The target was a PepSY domain-containing protein from Pseudomonadota, possibly a single domain of it.

Target sequence: MTHLKPVTLLLSMIAMAGAATAQASDRCDVPEDQWQPQQALEQQLTDQGWTIKNIKVDSGCYEAYAIDADGKRREVYFDPQSLEPVSEDED

Starting nanobody, numbered sequentially like the target: QVQLQESGGGLVQAGGSLRLSCAASGTTSNIFASGWYRQAPGKERELVASIFTTGFIRYADSVKGRFTISRDNAKNTVYLQMNSLKPEDTAVYYCAVAKRRKRSTSGRYDYWGQGTQVTVSS

Structure prediction before any mutation:
């Protein structure tokens, strides 16, 4: 015998204390667990006859300093997942 | 805006060769990458080859060693030399170009040609 079951509709005010996810202004936007190893980039460049001087990480990309197959100095950003060149801003 | 005109497709026997051309016109000064894609009936479109203003070149594994991409900057024309053709190379071949952008848009192409048919008979 239960007569007193008031249905209390609890209005759940979901407080959206969301951390605002600021989008990086980096040139490449690839999560680090999706990066190809730097050695994979090195292999692709040397297979095409490039001589690598240095590779560093900058703006979320690999940045290669190299001499291409024609002997021209190159400074090129590469997407760390696709390993394709990333365009630069127009001059 | 860029306009692309493909040529060089046709019918060829297996083991033969074709050379595709893609002439670009319009505002071509901001092109960063040019490429060839192909689509066979009932299959998804796939990259065949791409060439970048940086001198970097990419090939699909299935065409590596048989196809050569090149660019003539004076003519604003990209070529695909296709040697040792196989029946599985039968497809519509599309030329595409990508413009410069501030952020990576790997694999994204902004302008496309109408396509040229390549048919390789056995």
């Amino acid at each position: 015998m239960t007569h007193l079951k008031p249905v209390t509709l609890l209005l759940s005010m979901i407080a959206m204390a969301g951390a605002a996810t600021a989008q990086a202004s980096d040139r490449c936007d690839v999560p680090e667990d999706q990066w190809q190893p730097q050695q994979a980039l090195e292999q692709q460049l040397t297979d095409q006859g490039w001589t690598i001087k240095n590779i560093k990480v900058d703006s979320g990309c690999y940045e290669a300093y190299a001499i291409d197959a024609d002997g021209k100095r190159r400074e090129v950003y590469f997407d760390p997942q696709s390993l394709e060149p990333v365009s630069e801003d127009e001059d | 805006q860029v306009q692309l005109q493909e040529s060089g497709g046709g019918l060829v026997q297996a083991g033969g060769s074709l050379r595709l051309s893609c002439a670009a016109s319009g505002t071509t000064s901001n092109i960063f990458a040019s490429g060839w894609y192909r689509q066979a009936p009932g299959k998804e479109r796939e990259l065949v080859a791409s060439i970048f203003t940086t001198g970097f070149i990419r090939y699909a594994d299935s065409v590596k060693g048989r196809f050569t991409i090149s660019r003539d900057n004076a003519k604003n024309t990209v070529y695909l030399q296709m040697n040792s053709l196989k029946p599985e190379d039968t497809a519509v071949y599309y030329c595409a170009v990508a413009k410069r952008r501030k952020r990576s848009t790997s694999g994204r192409y902004d302008y496309w040609g109408q396509g040229t048919q390549v048919t390789v008979s056995s």

All structures, and all verdicts on whether binding rose, fell or held, were computed rather than measured.

Trial 1 mutated phenylalanine 32 to leucine in CDR1 and was flagged for a large predicted affinity loss. The phenylalanine had rested against the target's Pro85, Val86 and Ser87, whereas leucine reached only Val86. The binder's Thr54 also lost its backbone hydrogen bond to target Arg74. A broad, flat ring probably covered this stretch better than a branched chain could.

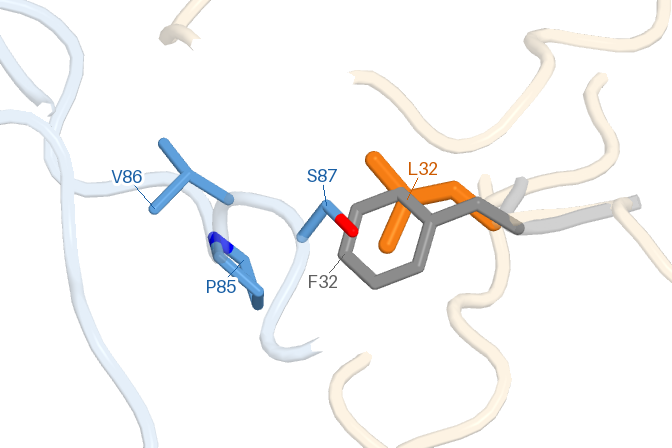
Phenylalanine 32 to leucine beside Pro85, Val86 and Ser87, with the old side chain gray, the new one orange and target residues blue. Dashes in these pictures mark polar contacts in a single prediction; a bond that most other predictions lack is treated as absent in the text.

Trial 2, phenylalanine 32 to valine, was predicted to bind far worse than the reference, the best design so far. The complex could not be modelled reliably. Valine, shorter even than leucine, presumably left the target's Pro85 to Ser87 stretch uncovered.

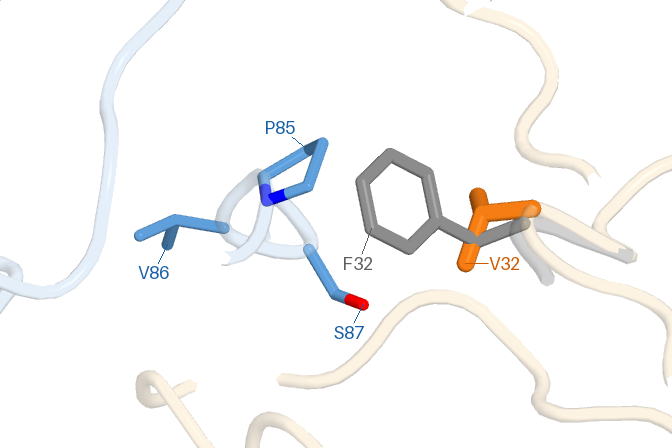
Phenylalanine 32 to valine, with target Pro85, Val86 and Ser87.

Trial 3 combined asparagine 30 to leucine, phenylalanine 56 to serine and serine 106 to histidine, which sharply reduced predicted affinity. No dependable binding pose emerged. In the reference, Asn30 had only grazed target Glu90, and Ser106 in CDR3 had hydrogen-bonded to target Ser82 and Glu84. Phe56 in CDR2 had sat among the target's Gln44, Leu45, Gln48, Phe78 and Pro85. Stripping that hydrophobic packing was a plausible cause, but the mutations were not separated.

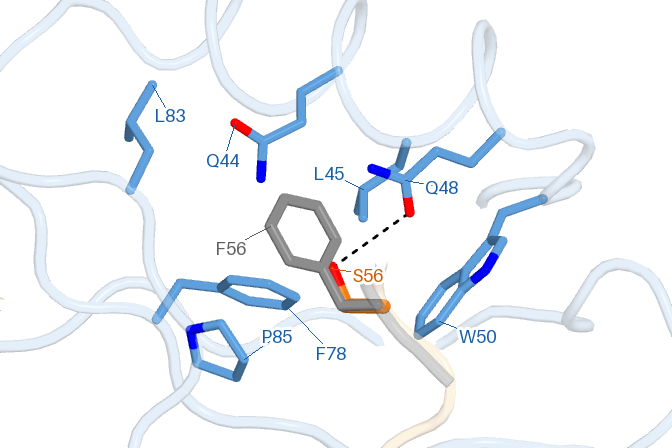
Phenylalanine 56 to serine, with target residues including Leu45, Gln48, Phe78 and Pro85.

In trial 4, after threonine 54 to tryptophan, isoleucine 57 to proline and arginine 103 to alanine, computed affinity was much lower. The binder's placement was uncertain. Thr54 had touched target Val76 besides bonding to Arg74, Ile57 had made a backbone hydrogen bond to target Gln48, and Arg103 had formed a salt bridge with target Asp29. Tryptophan's bulk, proline's missing amide hydrogen or the lost charge could each have contributed.

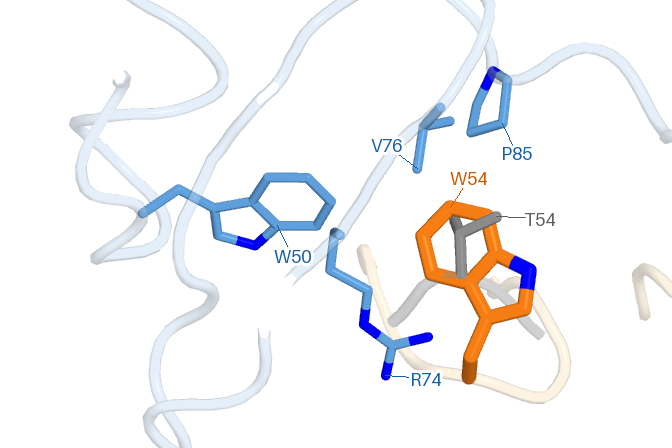
Threonine 54 to tryptophan, laid onto the reference pose, with target Trp50, Arg74, Val76 and Pro85.

Trial 5, phenylalanine 32 to lysine, drew a flag for a large predicted loss of affinity. No trustworthy pose was found. A flexible, charged side chain was probably a poor substitute for a ring lying against the target's uncharged Pro85, Val86 and Ser87.

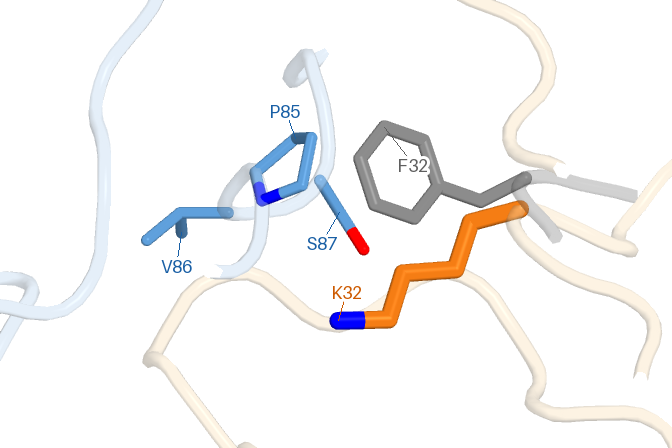
Phenylalanine 32 to lysine, with target Pro85, Val86 and Ser87.

Trial 6, threonine 54 to glutamate in CDR2, was modelled as binding worse than the reference. Threonine's backbone bond to target Arg74 and its packing on Val76 gave way to glancing contact with those residues and Pro85. No salt bridge to Arg74 appeared, so the charge may have sat uncompensated beside nonpolar groups.

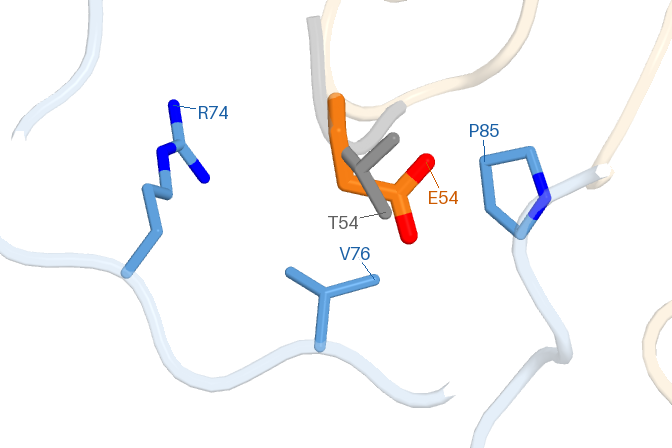
Threonine 54 to glutamate, with target Arg74, Val76 and Pro85.

In trial 7, incorporating glycine 55 to leucine reduced predicted affinity. The glycine had brushed the target's Gln48, Trp50 and Arg74, and leucine made no lasting contact at all. Such faint contacts explained little, but CDR2 may have needed a backbone conformation that glycine adopts most easily.

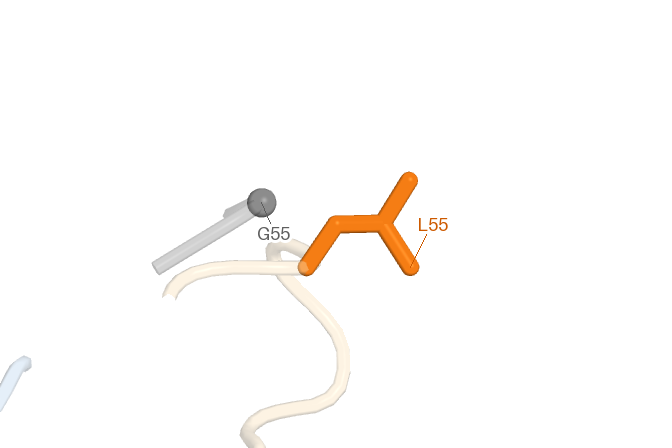
Glycine 55 to leucine, with no target residue close enough to be drawn.

In trial 8, after arginine 103 to lysine in CDR3, computed affinity was about the same. The salt bridge to target Asp29 was exchanged for hydrogen bonds to the backbone of target Ala24 and Asp26. Either long, basic side chain apparently found partners on this loop. The reference kept its arginine.

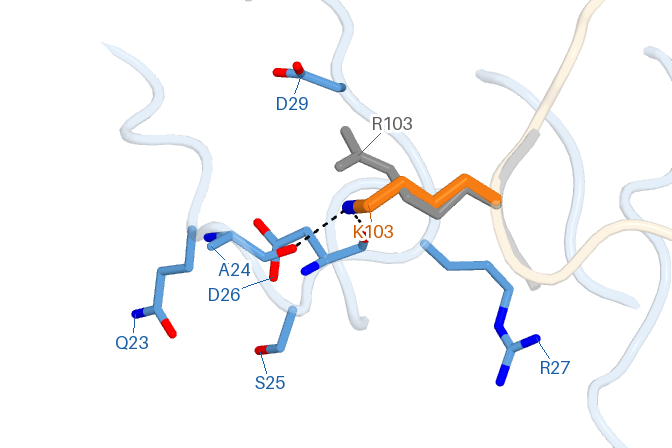
Arginine 103 to lysine, with target residues including Ala24, Asp26 and Asp29.

Trial 9 brought together phenylalanine 32 to aspartate, phenylalanine 52 to tyrosine and serine 104 to threonine, and was flagged for a steep predicted affinity loss. The variant had no reliable pose. Phe52 had lain against the target's Glu84 and Pro85. Ser104 had paired backbones with target Arg27, packed against Cys28 and Val86, and hydrogen-bonded to Asp79. Losing the Phe32 ring could have sufficed, given the earlier trials, so the other two mutations could not be judged.

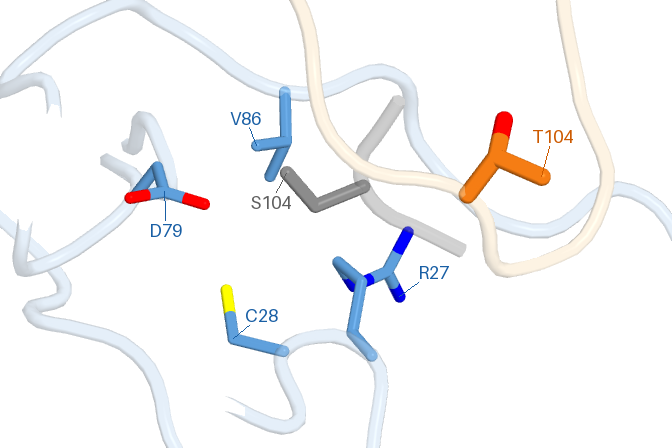
Serine 104 to threonine, with target Arg27, Cys28, Asp79 and Val86.

Trial 10, glycine 55 to histidine, came out worse than the reference in predicted binding. Histidine packed against target Arg74 and hydrogen-bonded to it, but the binder's Thr54 lost its own bond to that residue. As with leucine, adding a side chain may have disturbed the loop, here at a cost the new contact did not repay.

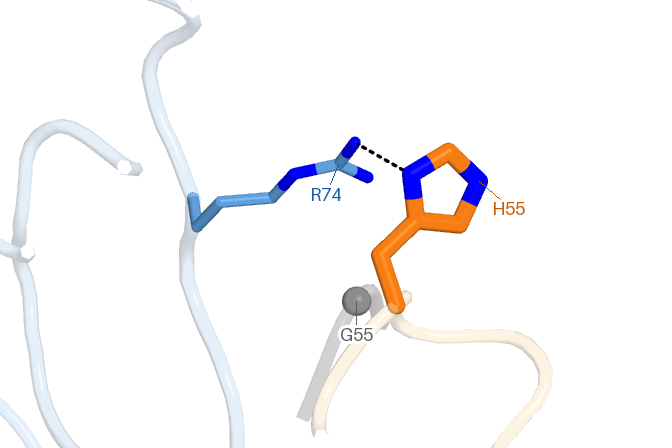
Glycine 55 to histidine, with target Arg74.

In trial 11, incorporating phenylalanine 56 to leucine boosted predicted affinity. Leucine kept the contacts with target Leu45, Gln48, Phe78 and Pro85, and traded Gln44 for Trp50. The binder's Thr54 also settled against Trp50 while giving up its bond to Arg74, and Lys102 gained a backbone hydrogen bond to target Arg27. The smaller hydrophobic side chain seemingly let CDR2 fit more snugly against Trp50. This variant became the reference.

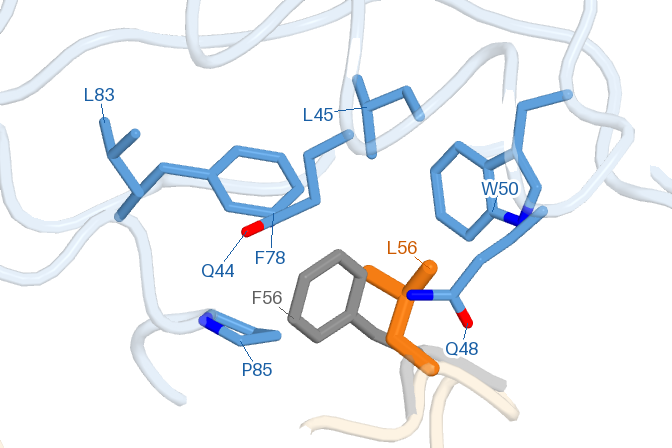
Phenylalanine 56 to leucine, with target residues including Gln44, Leu45, Trp50 and Phe78.

In trial 12, after serine 106 to arginine, modelled affinity was essentially unchanged. In this reference the serine only skimmed the target's Asp79, Ser82 and Glu84, and arginine lay just as loosely near Val30, Asp79, Gln81 and Ser82. The binder's Arg58 gained a hydrogen bond to the backbone of target Leu83, but the new charge found no firm partner. The mutation was not kept.

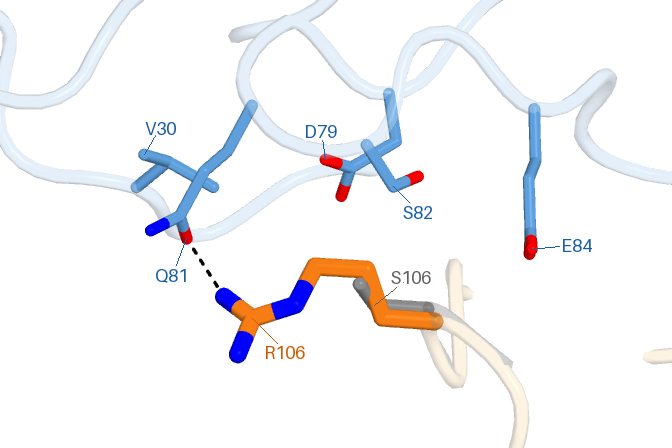
Serine 106 to arginine, with target Val30, Asp79, Gln81, Ser82 and Glu84.

Trial 13 repeated phenylalanine 32 to leucine, now alongside Leu56, and was flagged for a predicted affinity loss. Leucine again touched only target Val86. Although the binder's Ser106 picked up packing on target Asp79, Arg58 lost its packing on Glu84, and Arg100 and Arg101 both lost hold of Ser87. The ring therefore seemed to support neighbouring contacts as well as its own.

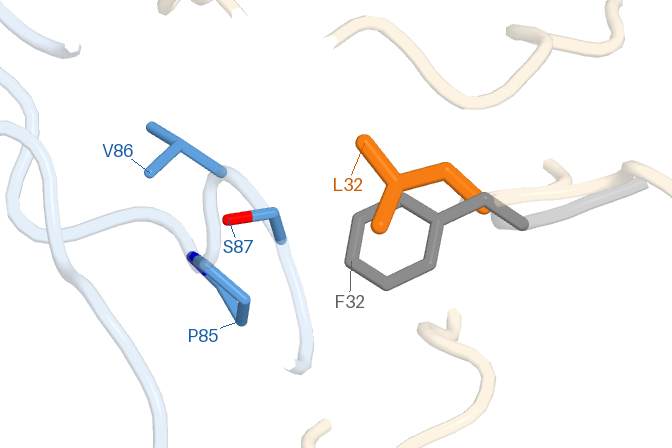
Phenylalanine 32 to leucine in the Leu56 design, with target Pro85, Val86 and Ser87.

Trial 14, alanine 98 to arginine in CDR3, was predicted to bind better than the reference. Alanine had made no persistent contact, whereas arginine reached target Glu84 and formed a salt bridge. The binder's Arg58 also gained a hydrogen bond to the backbone of target Leu83. The benefit probably came from giving an unused position a complementary charge within reach of a carboxylate. Arg98 joined Leu56 in the reference.

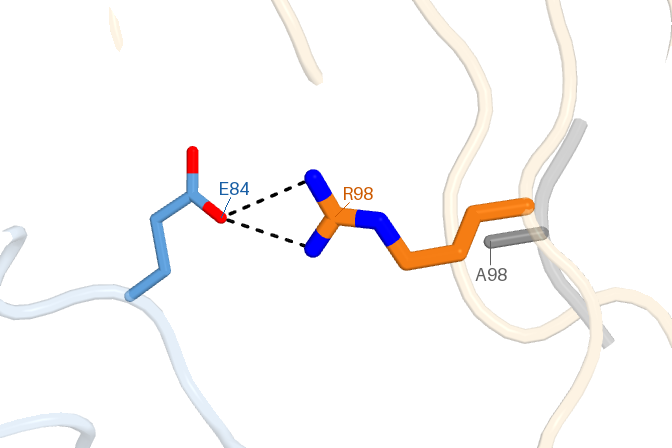
Alanine 98 to arginine, with target Glu84.

In trial 15, incorporating leucine 56 to phenylalanine, arginine 101 to serine and arginine 103 to lysine reduced predicted affinity. Ser101 preserved the backbone bond to target Ser87. Lys103 bonded to the backbone of target Ala24 and Asp26, as arginine did in this reference, and added packing on Arg27. With phenylalanine back, positions 54 and 56 both lost target Trp50, although Thr54 regained its bond to Arg74 and Arg58 its salt bridge with Glu84. Trial 11 made the reversion the likeliest cause, but the charge lost at position 101 may also have mattered.

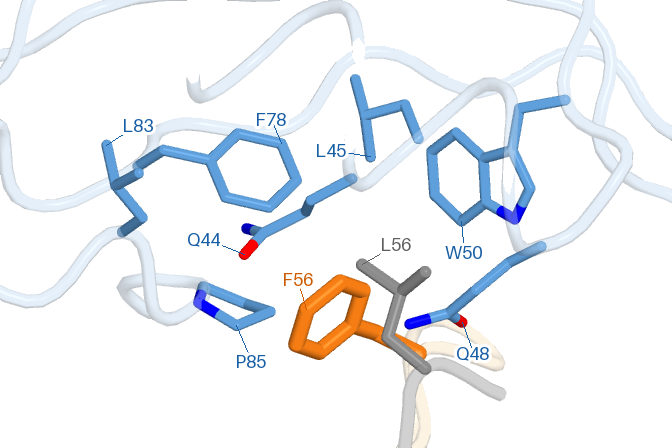
Leucine 56 to phenylalanine, with target residues including Gln44, Leu45, Trp50 and Phe78.

In trial 16, after isoleucine 57 to threonine, lysine 102 to arginine and serine 106 to proline, computed affinity was higher. Thr57 retained the backbone bond to target Gln48 and added another through its hydroxyl. Lys102 had made only light contacts, but Arg102 hydrogen-bonded to the backbone of target Ser25. It also packed against target Arg27 and bonded to it through its own backbone, despite their like charges. Pro106 gave up serine's hydrogen bonds to target Ser82 and Glu84, packing on Asp79 and Ser82 and perhaps stiffening CDR3. No single mutation could be credited, and all three entered the reference.

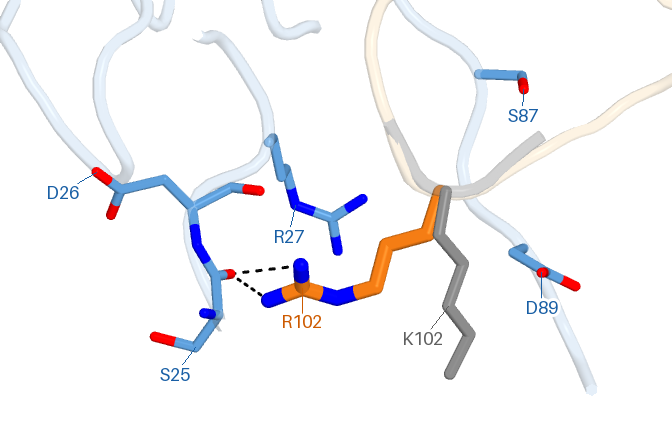
Lysine 102 to arginine, with target Ser25, Asp26, Arg27, Ser87 and Asp89.

Trial 17 combined leucine 56 to phenylalanine, threonine 57 to leucine and serine 104 to proline, and was flagged for a predicted affinity loss. The reversion again traded contact with target Trp50 for the Arg74 bond and Arg58's salt bridge with Glu84. Leu57 kept only the backbone bond to target Gln48. Pro104, lacking both an amide hydrogen and a hydroxyl, still packed on the target but lost the bonds to Arg27 and Asp79. The binder's Arg102 also lost its bonds to target Ser25 and Arg27. Any of these losses could have contributed, and the reference stood.

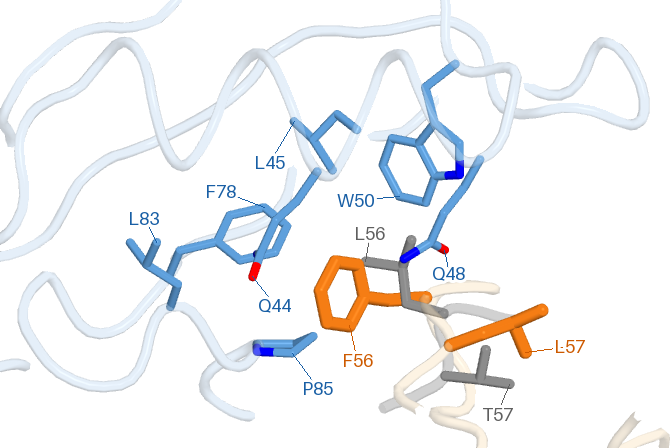
Leucine 56 to phenylalanine and threonine 57 to leucine, with target residues including Leu45, Gln48, Trp50 and Phe78.

The best design was that of trial 16, carrying Leu56, Thr57, Arg98, Arg102 and Pro106. Its complex was modelled with confidence, and it was predicted to bind far better than the starting nanobody.

Final sequence: QVQLQESGGGLVQAGGSLRLSCAASGTTSNIFASGWYRQAPGKERELVASIFTTGLTRYADSVKGRFTISRDNAKNTVYLQMNSLKPEDTAVYYCAVRKRRRRSTPGRYDYWGQGTQVTVSS

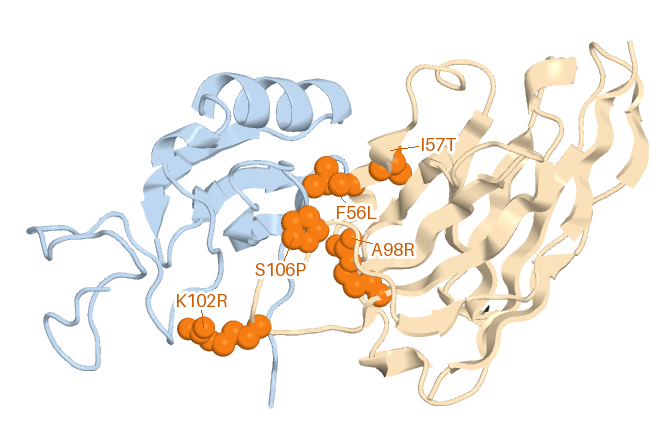
The final complex, with the target pale blue, the binder pale orange and side chains that differ from the start as orange spheres.

Overall, the predictions favored a hydrophobic centre bordered by polar and basic contacts. The binder's Phe32 and Phe52 covered the target's Glu84 to Ser87 stretch, and leucine suited position 56 better than phenylalanine, against target Leu45, Gln48, Trp50 and Phe78. Beside it, the models preferred threonine to glutamate at 54, and glycine at 55. Arginine at 98 paired with target Glu84, and either arginine or lysine served at 103.

The favored design also held the target's Ala24 to Cys28 loop through Arg102, Arg103 and Ser104, its Gln48 through Thr57, its Ser82 and Leu83 through Arg58, and its Ser87 through Arg100 and Arg101. Thr57, Arg102 and Pro106 were supported only as a set.

The predictions argued against smaller or charged replacements for Phe32, a negative charge at 54 and large side chains at 55. Less certainly, they disfavored proline at 57 or 104, where the binder's backbone hydrogen-bonded to the target.